Substitutions in a nanobody designed against a DUF1798 family protein

The target is the DUF1798 family protein of Piscibacillus halophilus.

Target sequence: MRLTEEIKNRDLEEMHHRYFYERKFDRKNYDDFNLMKQEATPVFEKIEKWEEEANTHVHKLPIFPNQIKNTKDNIEIMILHSYFNDVRKKRFVELYQSVQYNLNLILDQ

Starting nanobody, numbered sequentially rather than by an antibody scheme: QVQLVESGGGLVQAEGSLRLSCLVSGDFFGLYIAGWYRQAPGKQREFVARINLLDRTKYADSVRGRFTISKDNSKKTLYLQMGSLQPEDTAVYYCRLVFNDDYWGQGTQVTVSS

Structure prediction before any mutation:
């Protein structure tokens, strides 16, 4: 699954970098809201396509359908946290590790 | 601070309809990821519907085709249109907003009589 590799190697790493090293976006700032929405929209679209593709092939994958749903939900949450940096570091790392684990299960098959 | 206030619950006859609303207060722009859950007496809270940043929706199998989730970002309001209601839909319905933590409303009771 090409999208799985893209999400793991590009989008997930961009979220990690943004959370730790880039400026914190302000939910009270209209320009920050618009910039976040503009930048995140194609990533949200990509993970929608990823979920559809993964569900179509789930019978061939070493994961259950609820793991696909949880991975998508966690990625969406991480996108928001990576911009607003409004969650504790431990929580962000837990989400990152959970997503990475599930994506690796799919890729290592 | 973020607060969620549900409304629109009540008593309705089977095959009836209700529209739930969830008003979200706080100094921010738009709703991003939100949803509805429900809890019947003696049961665990269960997923009903979810809507994301792109207005893409997902439903529990038990409500697909009968319920519709929507949101109005300018009003910071989440909606659940419930149709073809059955007694098994009886529950307390909670709205949920995903922010830095999960925020939940206090719930609104929906009771469907035979």
């Amino acid at each position: 699954m090409r999208l799985t590799e893209e999400i793991k190697n590009r989008d997930l790493e961009e979220m990690h970098h943004r959370y730790f090293y880039e400026r914190k976006f302000d939910r009270k700032n209209y320009d920050d809201f618009n910039l976040m929405k503009q930048e995140a929209t194609p990533v949200f679209e990509k993970i929608e396509k990823w979920e559809e593709e993964a569900n179509t092939h789930v019978h061939k994958l070493p994961i259950f359908p609820n793991q696909i749903k949880n991975t998508k939900d966690n990625i969406e949450i991480m996108i928001l946290h990576s911009y607003f940096n409004d969650v504790r570091k431990k929580r962000f790392v837990e989400l990152y590790q959970s997503v990475q684990y599930n994506l690796n299960l799919i890729l290592d098959q | 601070q973020v607060q969620l206030v549900e409304s629109g619950g009540g008593l309705v006859q089977a095959e009836g309809s209700l529209r739930l609303s969830c008003l979200v207060s706080g100094d921010f722009f738009g709703l991003y990821i939100a949803g509805w859950y429900r809890q019947a007496p003696g049961k665990q809270r269960e997923f009903v519907a979810r809507i994301n940043l792109l207005d893409r929706t997902k439903y529990a199998d038990s409500v697909r085709g009968r319920f519709t989730i929507s949101k109005d970002n300018s009003k910071k309001t989440l909606y659940l249109q419930m149709g073809s209601l059955q007694p098994e839909d009886t529950a307390v319905y909670y709205c949920r907003l995903v922010f830095n933590d999960d925020y939940w409303g206090q719930g609104t009771q929906v009771t469907v009589s035979s």

All structures here are computed models, and the effects on binding are estimates that no experiment has tested.

1. The first candidate is Y32F+L53T+N100R. In the starting binder, Tyr32 of CDR1 lies against target Phe33, Met36, Leu80 and Phe84, Leu53 of CDR2 meets target Phe44, and Asn100 of CDR3 meets target Asp86. The predicted hold becomes far looser, and the starting design remains the incumbent. No reliable pose emerges, so the loss cannot be traced to particular contacts.

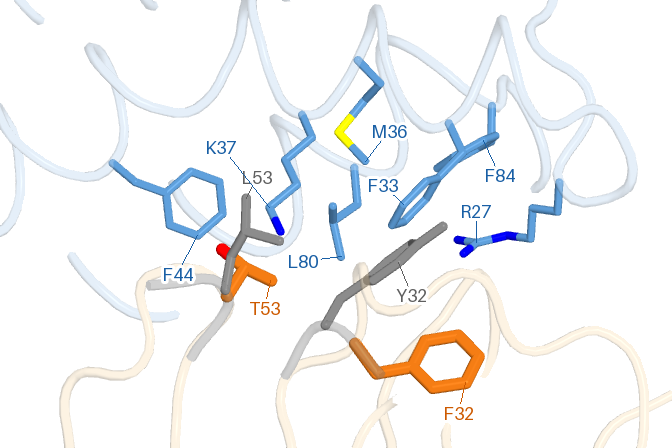
Y32F+L53T laid onto the earlier pose near target Phe33, Phe44 and Leu80, with old side chains gray, new ones orange and target residues blue. In every panel, a dashed line is a polar contact in that particular model; some don't hold up in repeat predictions, and the text doesn't count them.

2. D27P replaces a CDR1 aspartate that touches target Lys28. Under this substitution, predicted binding is far worse. The binder cannot be placed with confidence; proline may distort the loop, besides removing a charge that complements the lysine.

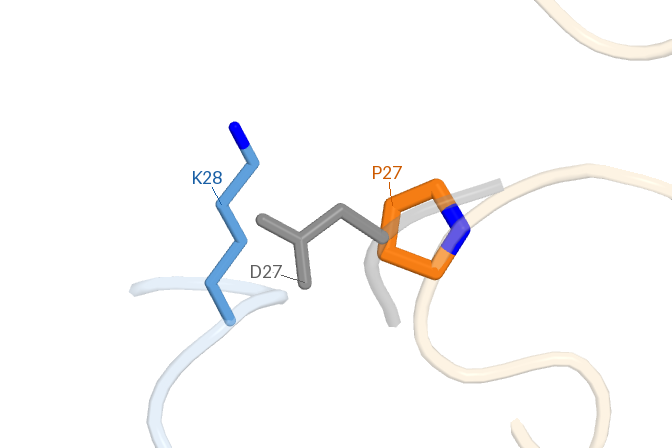
D27P beside target Lys28.

3. R56T shortens a CDR2 residue resting on target Glu48. It pushes predicted binding sharply upward and becomes the incumbent. Thr56 still touches that glutamate, although binder Asn52 loses its hydrogen bond to it. Elsewhere in the binder, Asp27 gains a salt bridge with target Lys28, Phe29 a backbone hydrogen bond with target Arg27, and Leu53 a contact with target Met36. Removing the long arginine may let the whole binder seat better.

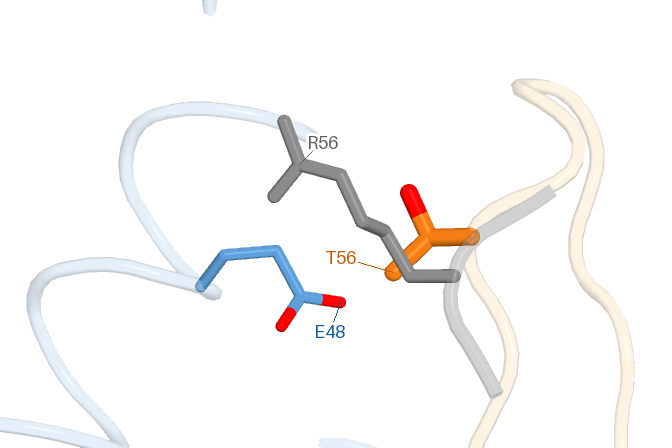
R56T beside target Glu48.

4. F29H alters the CDR1 residue that pairs its backbone with target Arg27 and leans on target Tyr30. The modeled hold is looser. His29 touches target Tyr30 and Phe33 and bonds to the backbone of target Lys28, but the original backbone pairing disappears, as does a salt bridge from binder Lys58 to target Glu48. These losses may outweigh the new contacts.

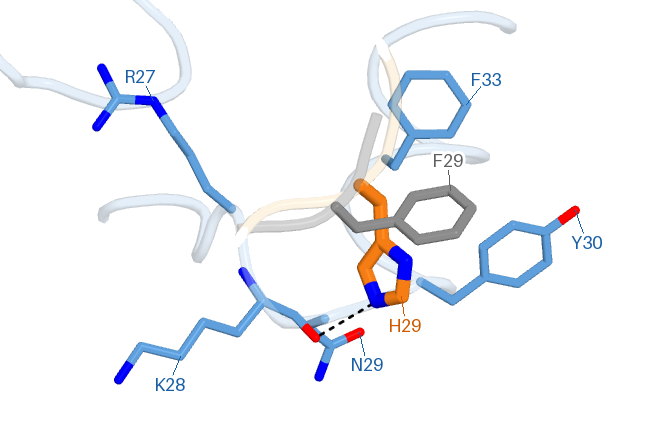
F29H among target Arg27, Lys28, Tyr30 and Phe33.

5. F29V+T56H+K58N changes the same phenylalanine, the threonine beside target Glu48, and a CDR2 lysine that forms salt bridges with target Glu48 and Glu51 but lies near target Lys72. Computed binding is better, and all three substitutions are carried forward. Val29 keeps the backbone bond and contacts target Lys28, Asn29, Tyr30 and Phe33. His56 stays against target Glu48, while Asn58 only grazes target Lys69. Broader packing and relief of charge repulsion are both plausible causes, but neither is isolated.

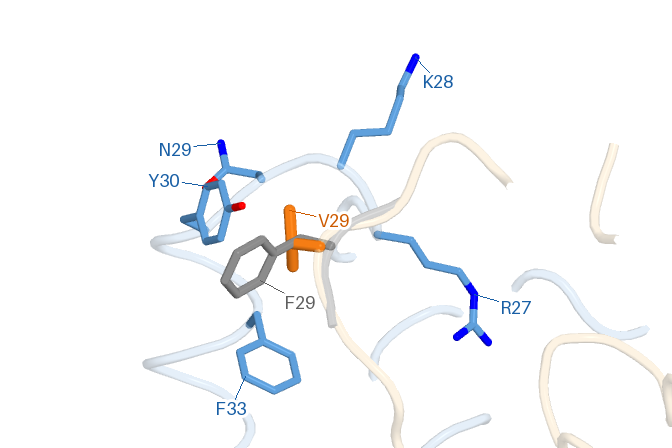
F29V among target Arg27, Lys28, Asn29, Tyr30 and Phe33.

6. V98W+F99E+N100H replaces CDR3 residues that touch target Ile77, Arg27 and Asp86, respectively. Together they push predicted binding downward. Trp98 retains its partner, and Glu99 forms a salt bridge with target Arg27 and reaches target Leu80. His100, however, leaves target Asp86 and merely brushes the arginine, which may cost more than the salt bridge returns.

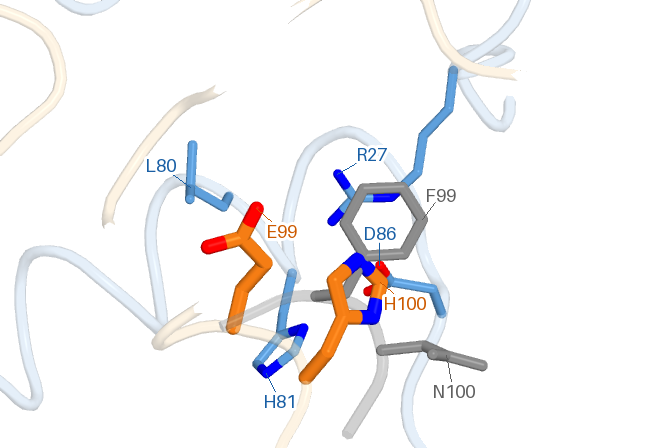
F99E+N100H near target Arg27, Leu80 and Asp86.

7. G30R adds a long, charged side chain at a CDR1 position with no stable target contact. The hold is predicted to loosen. Arg30 reaches target Phe33, but binder Phe28, Val29 and Leu53 lose contact with target Arg27, Tyr30 and Lys37, respectively. The new contact seems to come at the expense of the surrounding fit.

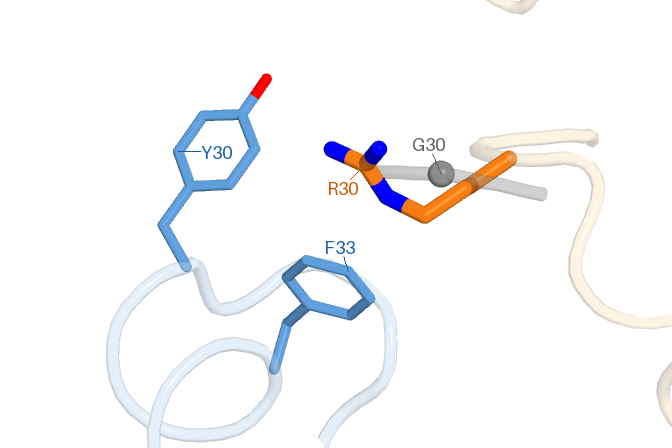
G30R near target Tyr30 and Phe33.

8. R50Q+F99R+N100K changes a CDR2 arginine that forms salt bridges with target Asp73 and Glu76, along with the CDR3 residues against target Arg27 and Asp86. Under this combination, modeled binding is far worse, and no dependable pose is found. Losing the salt bridges and placing positive charge near target Arg27 could each contribute.

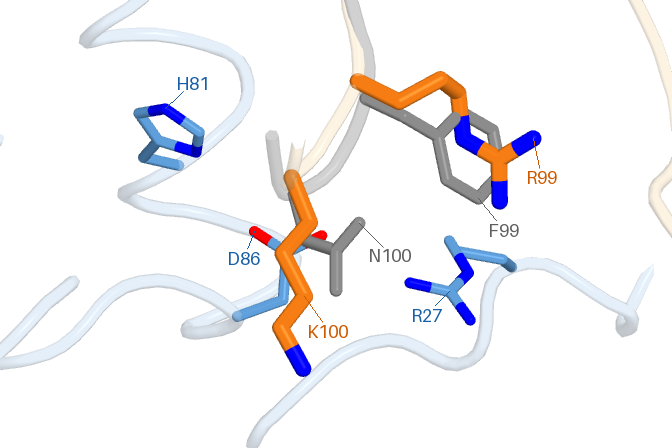
F99R+N100K near target Arg27, His81 and Asp86.

9. G30R+F99Y again replaces the glycine that lacks a steady partner, and adds a hydroxyl to the ring against target Arg27. The pair moves predicted binding upward and becomes the incumbent. Arg30 meets target Phe33, while Tyr99 both rests on target Arg27 and hydrogen bonds to it through the binder backbone. Some CDR1 contacts lapse, including the backbone bond of Val29. Because G30R alone is unfavorable, the tyrosine appears to make the difference, though whether it needs Arg30 is unknown.

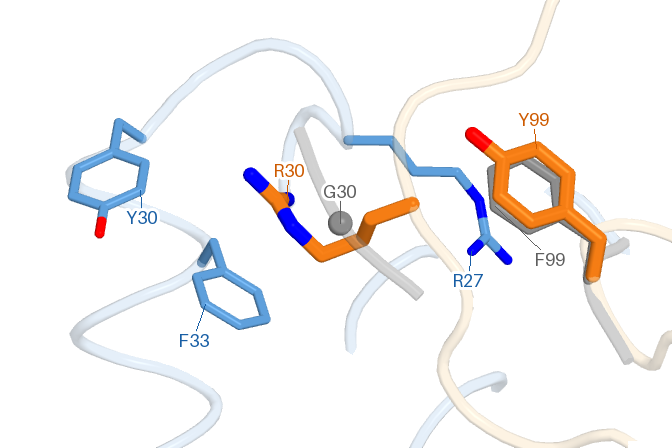
G30R+F99Y with target Arg27, Tyr30 and Phe33.

10. N100D puts a negative charge on the CDR3 residue touching target Asp86, with little change in shape. The computed hold is far looser. Asp100 gains a salt bridge with target Arg27 but sits close to the target aspartate, and repulsion between the two carboxylates probably contributes to the loss.

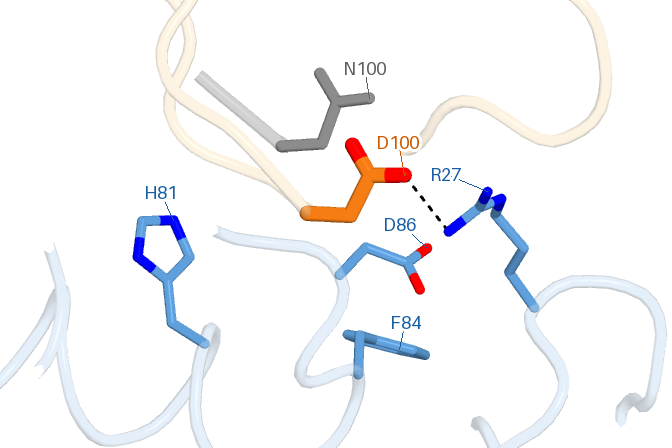
N100D near target Arg27, Phe84 and Asp86.

11. Y32G+N52I removes the ring that contacts target Phe33, Met36, Leu80 and Phe84, and replaces a CDR2 asparagine that touches target Phe44 and hydrogen bonds to target Glu76. Binding is expected to be far worse. The pose is too uncertain to read, but glycine presumably leaves the hydrophobic patch uncovered, and an isoleucine side chain cannot supply the hydrogen bond.

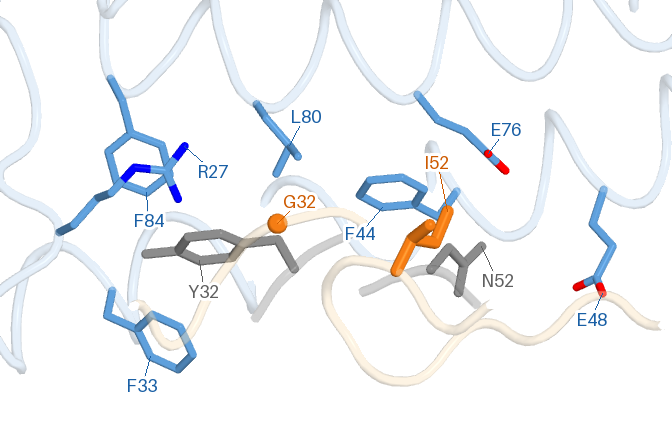
Y32G+N52I with target Phe33, Phe44, Glu76, Leu80 and Phe84.

12. R30E reverses the charge of the CDR1 residue lying on target Phe33. This pushes modeled binding downward. Glu30 keeps that contact and adds a salt bridge with target Lys37, and its CDR1 neighbors gain packing, so the contacts do not explain the decline.

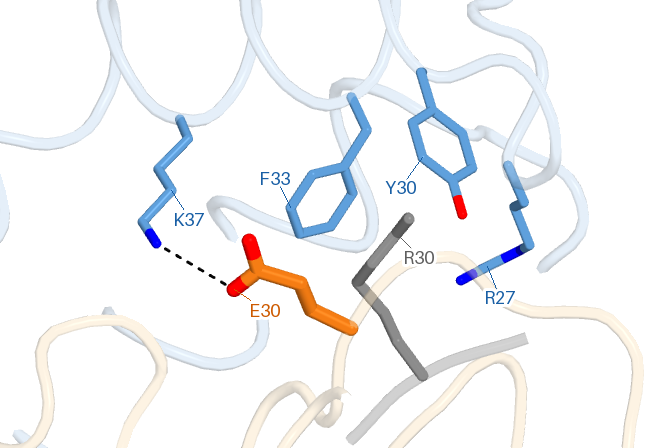
R30E near target Phe33 and Lys37.

13. H56Y enlarges the CDR2 ring that, in the incumbent, both touches and hydrogen bonds to target Glu48. The predicted hold is looser. Tyr56 preserves the contact without the bond, while binder Asn58 gains a hydrogen bond to target Glu51. The larger ring may fit less well beside Glu48 of the target.

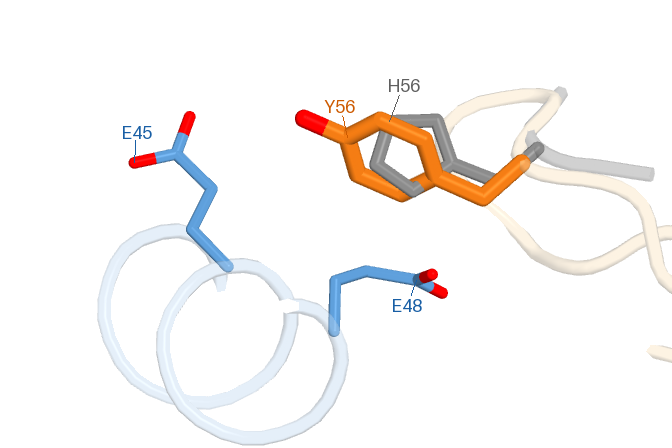
H56Y beside target Glu45 and Glu48.

14. R50I+L53V replaces the arginine paired with target Asp73 and Glu76, and shortens the leucine now against target Phe33, Met36 and Phe44. Under these substitutions, predicted binding is far worse. Ile50 scarcely reaches the aspartate, Val53 loses the methionine, and binder Asn52 no longer packs against target Phe44 or Glu76. The missing salt bridges are a likely cause, although the two substitutions are not separated.

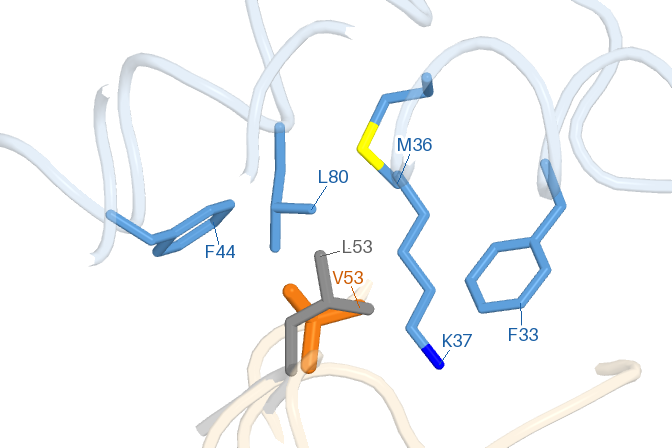
L53V near target Phe33, Met36 and Phe44.

15. I33Q+L53E+D102E changes the same leucine, a CDR1 isoleucine against target Glu76, Ile77 and Leu80, and a CDR3 aspartate in marginal contact with target Arg91. The set drives computed binding steeply downward, leaving no trustworthy pose. Polar groups at binder positions 33 and 53 would probably have to shed water to lie on a largely hydrophobic surface, with little in return.

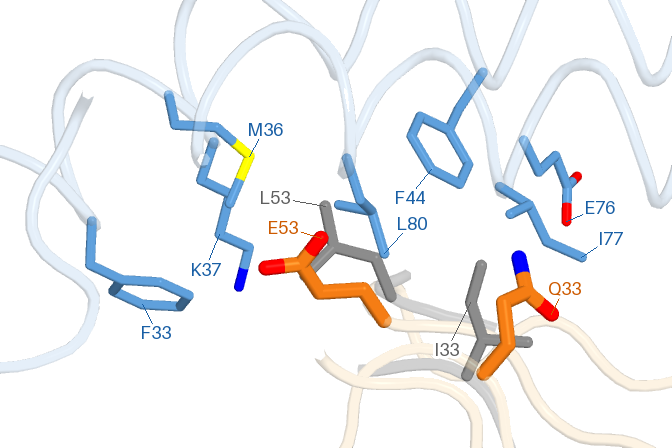
I33Q+L53E laid onto the earlier pose near target Met36, Phe44, Ile77 and Leu80.

16. N100M exchanges the small amide beside target Asp86 for a longer, nonpolar side chain. The modeled hold is far looser. Met100 makes only glancing contact with target Arg27 and Asp86, suggesting that this charged site suits a compact, neutral polar residue.

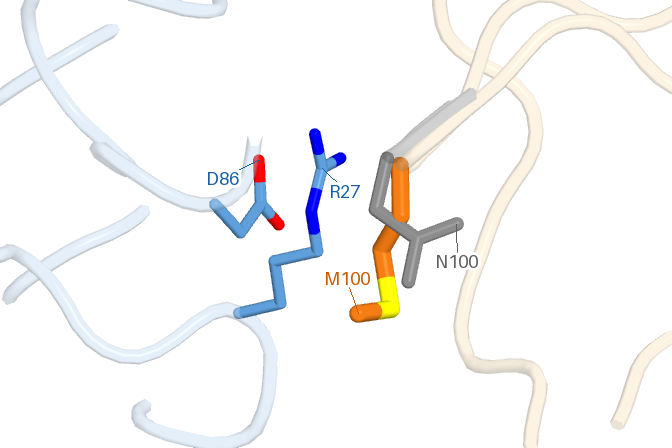
N100M near target Arg27 and Asp86.

17. Y32P+Y99Q replaces two binder tyrosines, one on the hydrophobic patch around target Leu80 and one against target Arg27. Predicted binding is worse, and the incumbent stands. Pro32 retains only the leucine of that patch, while Gln99 skims target Arg27, Leu80, His81 and Phe84. Lost aromatic packing at either position could account for the decline.

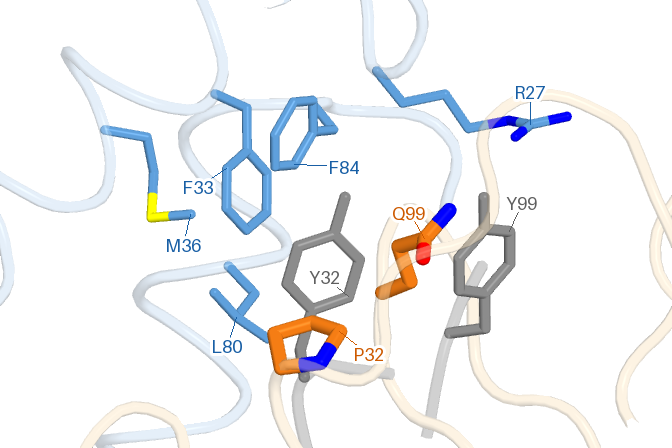
Y32P+Y99Q with target Arg27, Phe33, Met36, Leu80 and Phe84.

The best design overall is candidate 9, which carries F29V+G30R+R56H+K58N+F99Y relative to the start. It is predicted to bind far better than the starting nanobody, and its interface is modeled with confidence.

Final sequence: QVQLVESGGGLVQAEGSLRLSCLVSGDFVRLYIAGWYRQAPGKQREFVARINLLDHTNYADSVRGRFTISKDNSKKTLYLQMGSLQPEDTAVYYCRLVYNDDYWGQGTQVTVSS

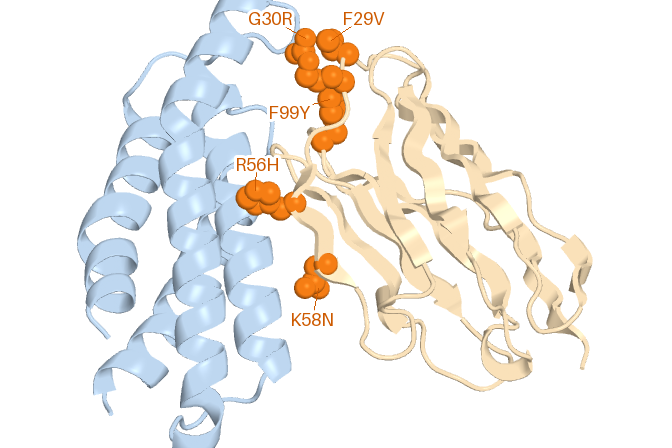
The final complex, with the target pale blue, the binder pale orange and side chains that differ from the start as orange spheres.

The predictions favor a binder that covers the hydrophobic face of the target helices, formed by Phe33, Met36, Phe44, Ile77, Leu80 and Phe84. The binder does this with an aromatic residue at position 32 and aliphatic ones at 33, 53, 54 and 98. Alongside, the target's acidic residues find polar partners: binder Arg50 pairs with target Asp73 and Glu76, binder Asn52 bonds to target Glu76, and binder His56 bonds to target Glu48. At the target loops, the models favor a binder with Asp27 and Val29 beside target Lys28, Tyr99 against target Arg27, and Asn100 beside target Asp86. Binder Arg30 appears in an improved design only together with Tyr99.

Single substitutions in the binder argue against proline at 27, histidine at 29, glutamate at 30, arginine or tyrosine at 56, and aspartate or methionine at 100. The predictions also disfavor removing binder Arg50, stripping the ring from position 32, and making positions 33 and 53 polar, although those conclusions rest on combined substitutions and are less certain.